Designing a minibinder against a Noviherbaspirillum esterase domain

How does a small protein grip a surface that mixes positive and negative charges with exposed backbone and scattered nonpolar patches? Polar groups there must give up water to meet a partner, so both shape and charge have to match. That is the problem posed by this site on the SGNH hydrolase-type esterase domain-containing protein of Noviherbaspirillum sp. Root189.

Target sequence: MLVAAPAFAQASASYVQAENSIAAIDPKWAPSFAAFEQADKEKTPPPGGVLFVGSSSIRLWDGLETQFDALPVVVKRGFGGSRMEDCKTYLGRLVVPYKPRIVLVYAGDNDLAEGRTPEQVRQSFVDFVKGVHAKLPQTRIAYISIKPSPARKALLGKIQRANTLIKDYVASDNSLQFIDIFTPMLDVDGTPRKELFREDALHLNTTGYALWRSVISSYILR

Starting binder, 65 residues: MKLLTSKEYDERLKLLKKEFKKNQKKIKTEKDLEKFILKFYKDRGWGQPVDLEDYQTVFKKYLKR

This is the structural model for those sequences.
């Protein structure tokens, strides 16, 4: 457990949680947030860029920062194993300092795998949106749909339900987008396309990321 | 603390899988798994694993309840 100060690392989230404080970091995320701080020191992103936040699919997306030629500033802040709820909890650290013109978030499958419901995933995203807009009212927000991984095939129904709920939520708000990577990741029989994934059947390989780049480009380059 | 590339992550995961197989019978709980991964990193001088939760996710299915 590495945290800058013990009070921030303690499991009690009530440390420095006064109304004017940034959320205390659960010790399990301390290495990730230290890595983000180091990345900012090495190359401070200018404001107004495109920000990707979320879980392992964002974290492990090598070269994301340079894959969209028309986008001069792309910032990657993924942390593996994170939930949509964690993105909500830490948005003050993950999003606000970068003042992006658009933030794309990928999370929710870890929530479902841990037993949260599709309705809870939707609510975490709603709270994320509200929290971001409270600080950055002009920032657009895109939800990247939860992928259909072979390792989590038993969750497909819950994944589809969560995606539907979030798609419906964003449909009436022109500051919000829903990016459907789920549908093209299915074979014709409705099962996950195995060739898009590493040996763990959970994380994308380079073919999977090429598909994601193609789909996402059609939404963010317009 | 610097993030591994996806290739570096995969290389470490391969080493971790080999070591997990050798110790699998001793690793029964999520707490055991966490201690194992932390020790694996410590034994190699790699500091704290940024990707601890991803490693845990990969191996969680092998734990008995």

All structures and outcomes here are model predictions, untested by experiment. Each mutant is made from, and compared with, the incumbent, the best design so far. Mutated residues belong to the binder, and the partners they touch belong to the target.

1. Does p.Leu3Phe + p.Asp54Phe + p.Thr57Ile lose or gain affinity? Leu3 rests on the target's Ala35 and Arg59. Asp54 lies against Gly80 and hydrogen-bonds to Ser56 and the Gly81 backbone, while Thr57 grazes Arg152 and Leu202. Prediction: it loses affinity. The binder docks elsewhere, with Phe3 against the target's Leu71 and Ile102, and Phe54 against Pro184 and Val215. The added nonpolar bulk may suit the original site poorly.

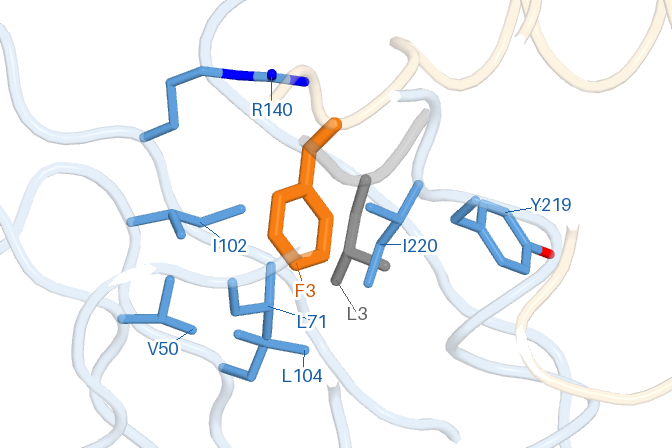
The p.Leu3Phe site near target Leu71 and Ile102, with the two binders superimposed; close-ups show old side chains gray, new ones orange and target residues blue. Each close-up shows one of several predicted models, with close polar atoms joined by dashes; the description keeps to bonds found in a majority of the models.

2. Does p.Lys2Ile + p.Asp51Glu hold the target more tightly? Loop residue Lys2 brushes the target's Glu42, and Asp51, in another loop, forms a salt bridge with Arg59. Prediction: seemingly not; its grip loosens greatly. No reliable pose emerges. Glutamate keeps the charge, so its extra length may matter, although losing Lys2 could also be responsible.

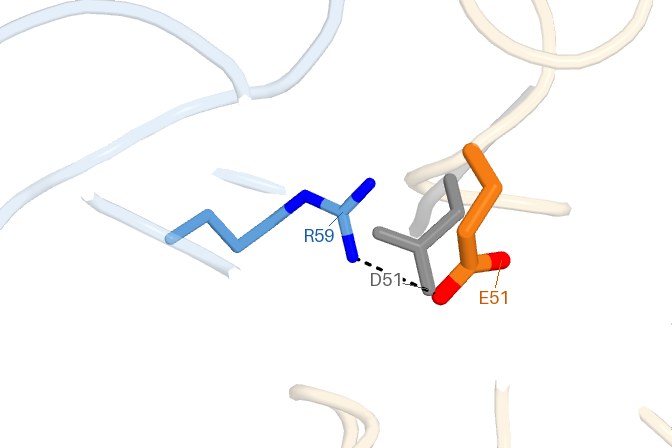
p.Asp51Glu beside target Arg59.

3. What does p.Asp51Val + p.Glu53Asp do to complex formation? Asp51 pairs with the target's Arg59, and Glu53, in the third helix, leans on Trp29 and Gly81. Prediction: complex formation is strongly disfavoured. The binder cannot be placed with confidence. Valine cannot make a salt bridge, which again suggests that Asp51 matters.

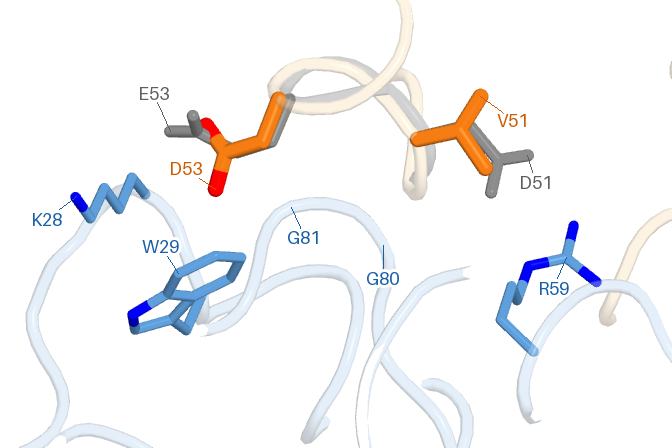
p.Asp51Val + p.Glu53Asp, overlaid on the incumbent's pose, near target Trp29, Arg59 and Gly81.

4. Is binding worse or better with p.Met1Trp + p.Asp54His? Met1 lies on the target's Pro31, and Asp54 bonds to Ser56 and Gly81. Prediction: worse. The binder relocates, putting Trp1 against the target's Leu71, Pro72 and Ile102, and His54 against Ser214 and Val215. Both mutants with a ring at position 54 have moved, hinting at limited room there.

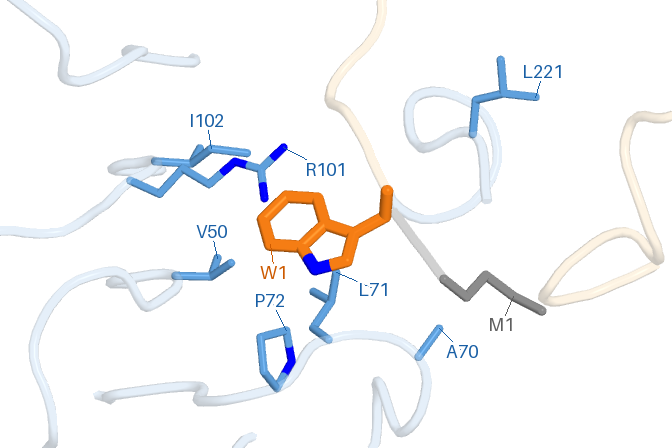
p.Met1Trp near target Leu71, Pro72 and Ile102, with the two binders superimposed.

5. Should I worry that p.Glu53Gly + p.Asp54Ser might wreck binding? Glu53 contacts the target's Trp29 and Gly81, while Asp54 contacts Ser56, Gly80 and Gly81. Prediction: no, it should enhance binding. Ser54 keeps the hydrogen bond to Ser56, and Gly53 only skims Gly80 and Gly81. Removing two carboxylates plausibly eases crowding and the cost of shedding water beside this glycine loop. Both mutations enter the incumbent.

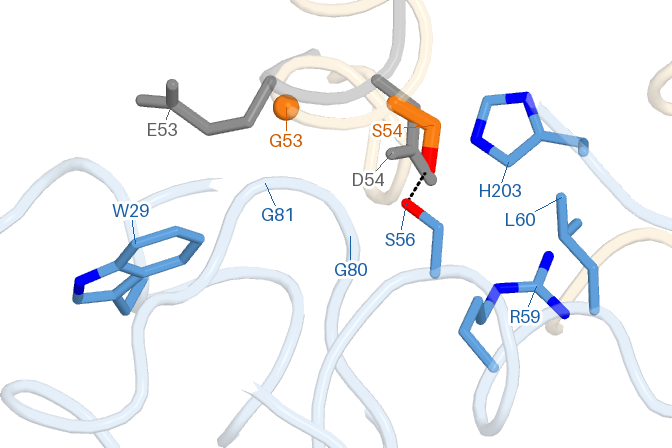
p.Glu53Gly + p.Asp54Ser near target Ser56, Gly80 and Gly81.

6. Gain, loss or no change from p.Lys7Pro + p.Val50Thr + p.Gly53Asn? Lys7 grazes the target's Asp62, Val50 sits on Pro31, and Gly53 skims the glycine loop. Prediction: a large loss. Yet Thr50 stays on Pro31 and adds a backbone hydrogen bond to Ser32, while Asn53 reaches Trp29 and Gly81. These contacts do not explain the loss; Pro7 may disturb the binder's first helix, or Asn53 may restore crowding.

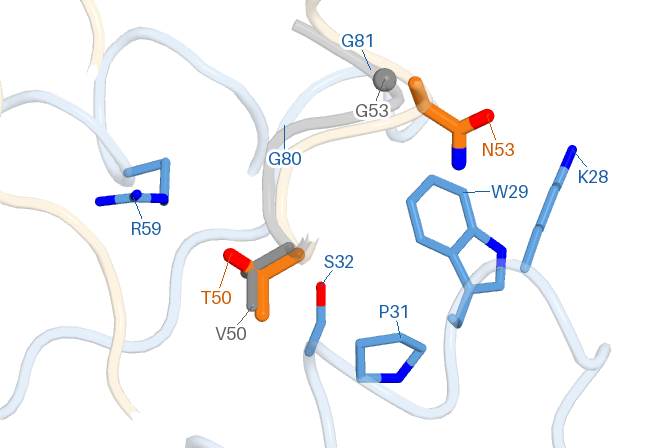
p.Val50Thr + p.Gly53Asn near target Trp29, Pro31, Ser32 and Gly81.

7. Could you tell me whether p.Leu4Arg + p.Thr5Leu + p.Lys60Gln loses or gains affinity? The Leu4 backbone bonds to the target's Arg59, Thr5 brushes Asp62, and Lys60 brushes Ala113 and Glu114. Prediction: neither, to any clear degree. Leu5 now lies against Arg59 and Gln60 hydrogen-bonds to Arg152, but Arg4 gives up the backbone bond, and the binder's Met1 and Leu3 lose their packing. The changes may cancel, and the incumbent stays.

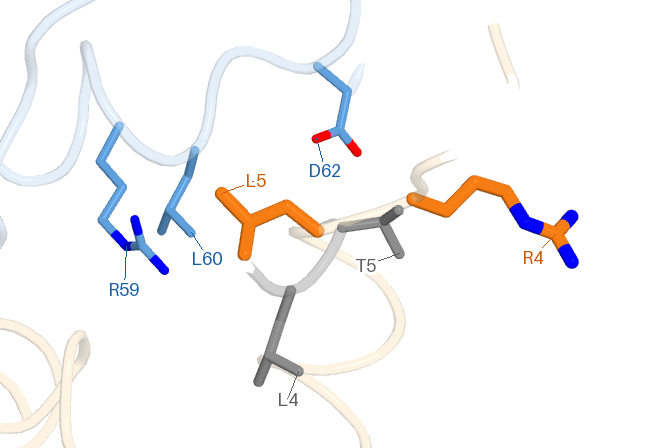
p.Leu4Arg + p.Thr5Leu near target Arg59, Leu60 and Asp62.

8. Does p.Lys14Pro + p.Thr57Arg + p.Lys60Gln hold on more tightly? Lys14 has no lasting target contact. In the third helix, Thr57 lightly touches the target's Gly81, Asn110, Arg152, Leu202 and His203, and Lys60 brushes Ala113 and Glu114. Prediction: seemingly yes. Arg57 lies along Asn110, hydrogen-bonds to the Gly81 backbone and forms a salt bridge with Glu114, despite the like charge of nearby Arg152. Pro14 stays off the target, and Gln60 just grazes Arg152. Arginine's reach and charge offer a likely explanation, though its effect is not isolated. All three mutations carry forward.

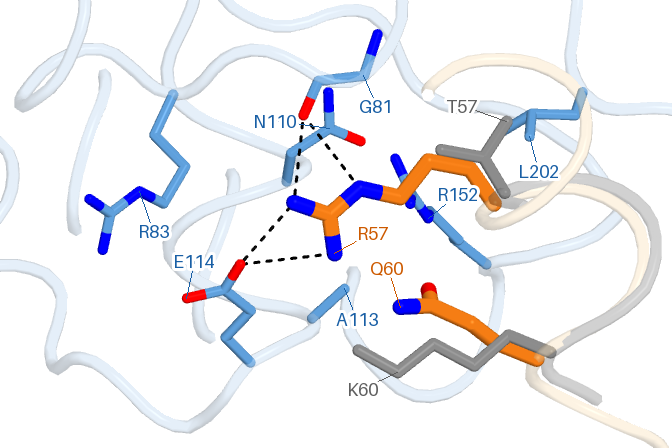
p.Thr57Arg + p.Lys60Gln near target Gly81, Asn110, Glu114 and Arg152.

9. How does p.Leu3Ser + p.Arg57Ile affect complex formation? The Leu3 backbone now bonds to the target's Arg59, and Arg57 engages Gly81, Asn110 and Glu114. Prediction: complex formation is disfavoured. Ser3 hardly reaches Arg59, and Ile57 settles against Leu202 and His203. That nonpolar contact apparently cannot repay the lost polar bonds.

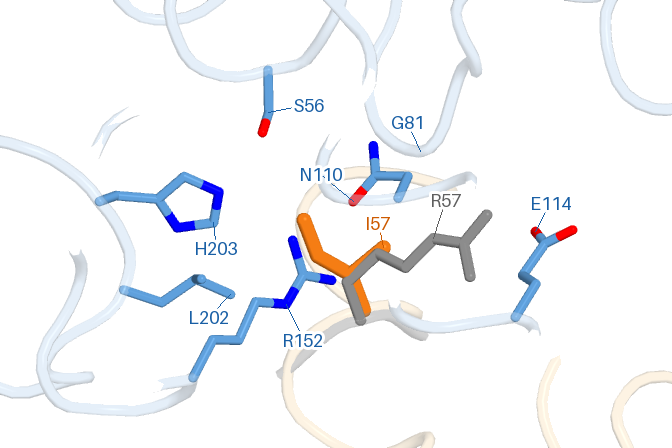
p.Arg57Ile near target Glu114, Leu202 and His203.

10. Is binding worse or better with p.Leu4Val + p.Lys17Arg + p.Gln48Tyr? The Leu4 backbone bonds to the target's Arg59 and Lys76, Lys17 grazes Glu199 and Asp200, and Gln48 rests on Pro31. Prediction: worse. Arg17 and Tyr48 keep their predecessors' contacts, but Val4 loses both bonds, and the binder's Gln56 releases the target's Lys28. Valine's branching next to the backbone may reshape the loop.

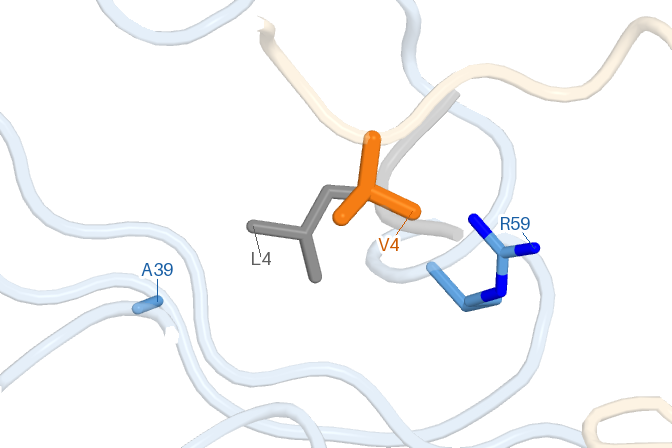
p.Leu4Val near target Ala39 and Arg59.

11. Should I fear that p.Gly53Met + p.Arg57Met will spoil binding? Gly53 skims the target's Gly80 and Gly81, while Arg57 bonds to Gly81 and Glu114. Prediction: yes, binding worsens greatly. No dependable pose is found. Met57 has length but no charge, and Met53 may crowd the glycine loop.

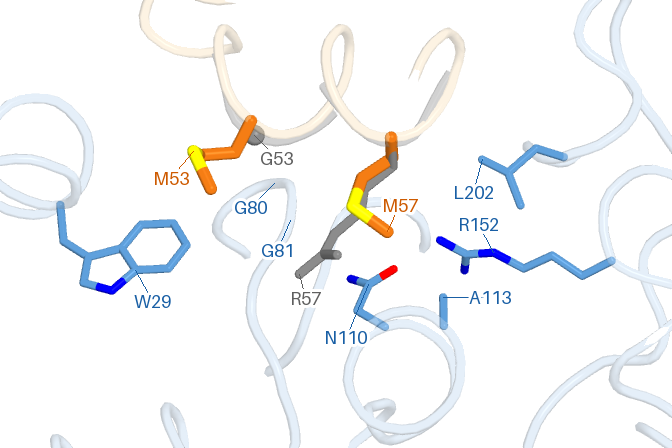
p.Gly53Met + p.Arg57Met near target Trp29, Gly81 and Asn110.

12. Gain, loss or no change from p.Leu4Pro + p.Leu52Ile? Leu4 bonds through its backbone to the target's Arg59 and Lys76, and Leu52 brushes Lys28. Prediction: a large loss. Pro4 lies against Arg59 and keeps that bond, but loses Lys76, while Ile52 makes no lasting contact. The binder's Thr5, Gln48 and Gln56 also lose their partners, suggesting that a stiffer loop or a repacked helix shifts the interface.

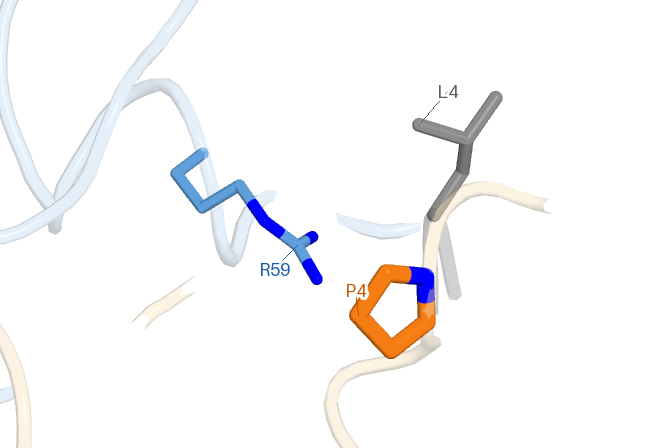
p.Leu4Pro beside target Arg59, with the two binders superimposed.

13. Does p.Leu4Ile + p.Gln48Ile + p.Asp51Tyr lose or gain affinity? Leu4 bonds to the target's Arg59 and Lys76, Gln48 lies on Pro31, and Asp51 pairs with Arg59. Prediction: it loses much affinity. The pose becomes uncertain, as with every Asp51 replacement so far. The missing carboxylate is a likely cause, although branching at position 4 may contribute.

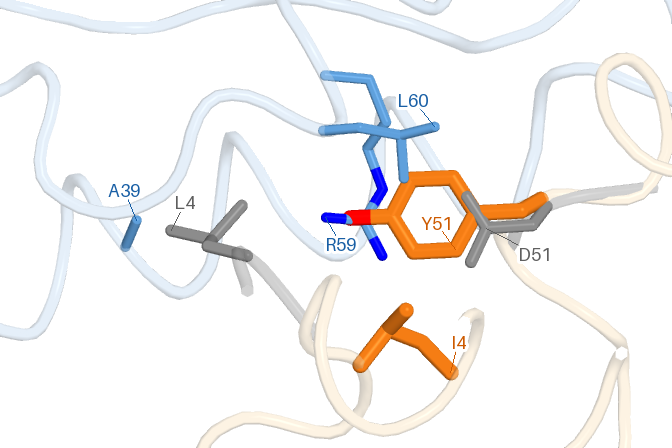
p.Leu4Ile + p.Asp51Tyr, overlaid on the incumbent's pose, near target Ala39, Arg59 and Leu60.

14. Does p.Lys17Tyr + p.Leu52Trp + p.Ser54Leu grip more tightly? Lys17 grazes the target's Glu199 and Asp200, Leu52 brushes Lys28, and Ser54 hydrogen-bonds to Ser56. Prediction: seemingly not; its grip loosens. Leu54 presses on Ser56, Leu60 and Gly80 without the hydrogen bond, while Tyr17 and Trp52 offer little contact. This again suggests that position 54 prefers something small and polar.

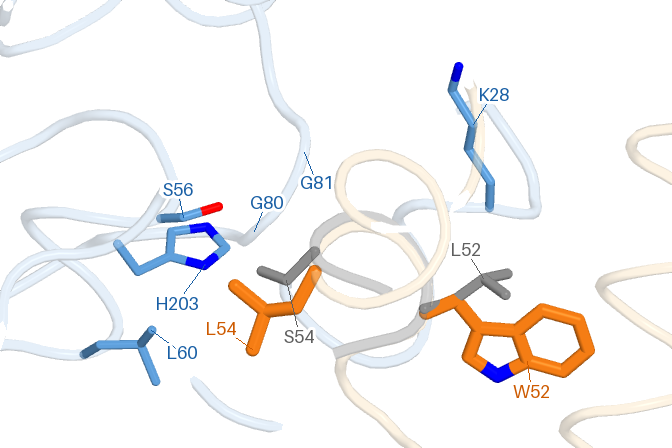
p.Leu52Trp + p.Ser54Leu near target Lys28, Ser56, Leu60 and Gly80.

15. What happens to complex formation with p.Thr5Trp + p.Ser6Val + p.Asp10Trp? The Thr5 backbone bonds to the target's Arg59. In the first helix, Ser6 lies on Leu60 and hydrogen-bonds to Asp62, and Asp10 forms a salt bridge with Arg198. Prediction: complex formation is strongly disfavoured. No trustworthy pose results, probably because hydrophobic bulk replaces a hydroxyl and a carboxylate that had charged partners.

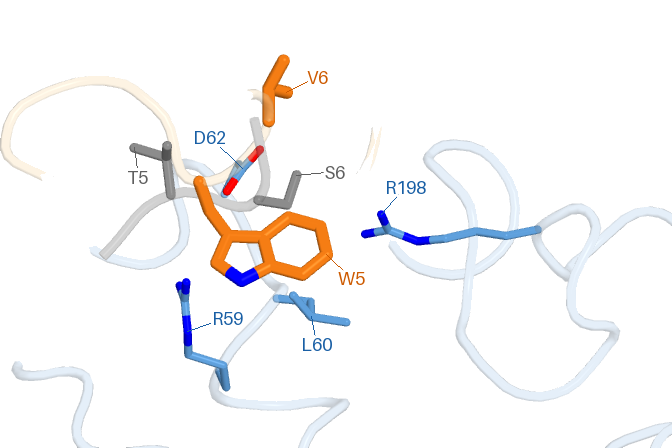
p.Thr5Trp + p.Ser6Val, overlaid on the incumbent's pose, near target Arg59, Asp62 and Arg198.

The best design overall is mutant 8, carrying p.Lys14Pro + p.Glu53Gly + p.Asp54Ser + p.Thr57Arg + p.Lys60Gln. It is predicted to bind far better than the starting binder, with a confidently modelled interface.

Final sequence: MKLLTSKEYDERLPLLKKEFKKNQKKIKTEKDLEKFILKFYKDRGWGQPVDLGSYQRVFQKYLKR

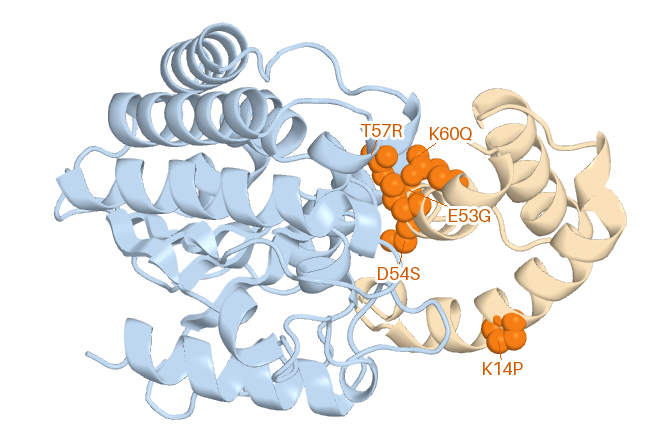
The final complex, with the target pale blue, the binder pale orange and the changed side chains as orange spheres.

What does this target want from a binder? The predictions favor matched polar contacts, though mutations always came in groups, so individual preferences remain inferences. The binder's Asp51, Asp10 and Arg57 supply salt bridges to the target's Arg59, Arg198 and Glu114, respectively. The backbone of binder residues 3 to 5 also holds Arg59, with Leu4 reaching Lys76, and Ser6 bonds to Asp62. Binder Tyr9 covers the target's Leu60 and hydrogen-bonds to Asp200 and His203, while Gln48 and Val50 cover Pro31.

Beside the target's Ser56, Gly80 and Gly81, the predictions favor small binder residues: glycine at 53 and serine at 54. They argue against bulk at either position, replacing Asp51 even with glutamate, placing valine, isoleucine or proline at 4, and trading the polar side chains at 6, 10 and 57 for hydrophobic ones.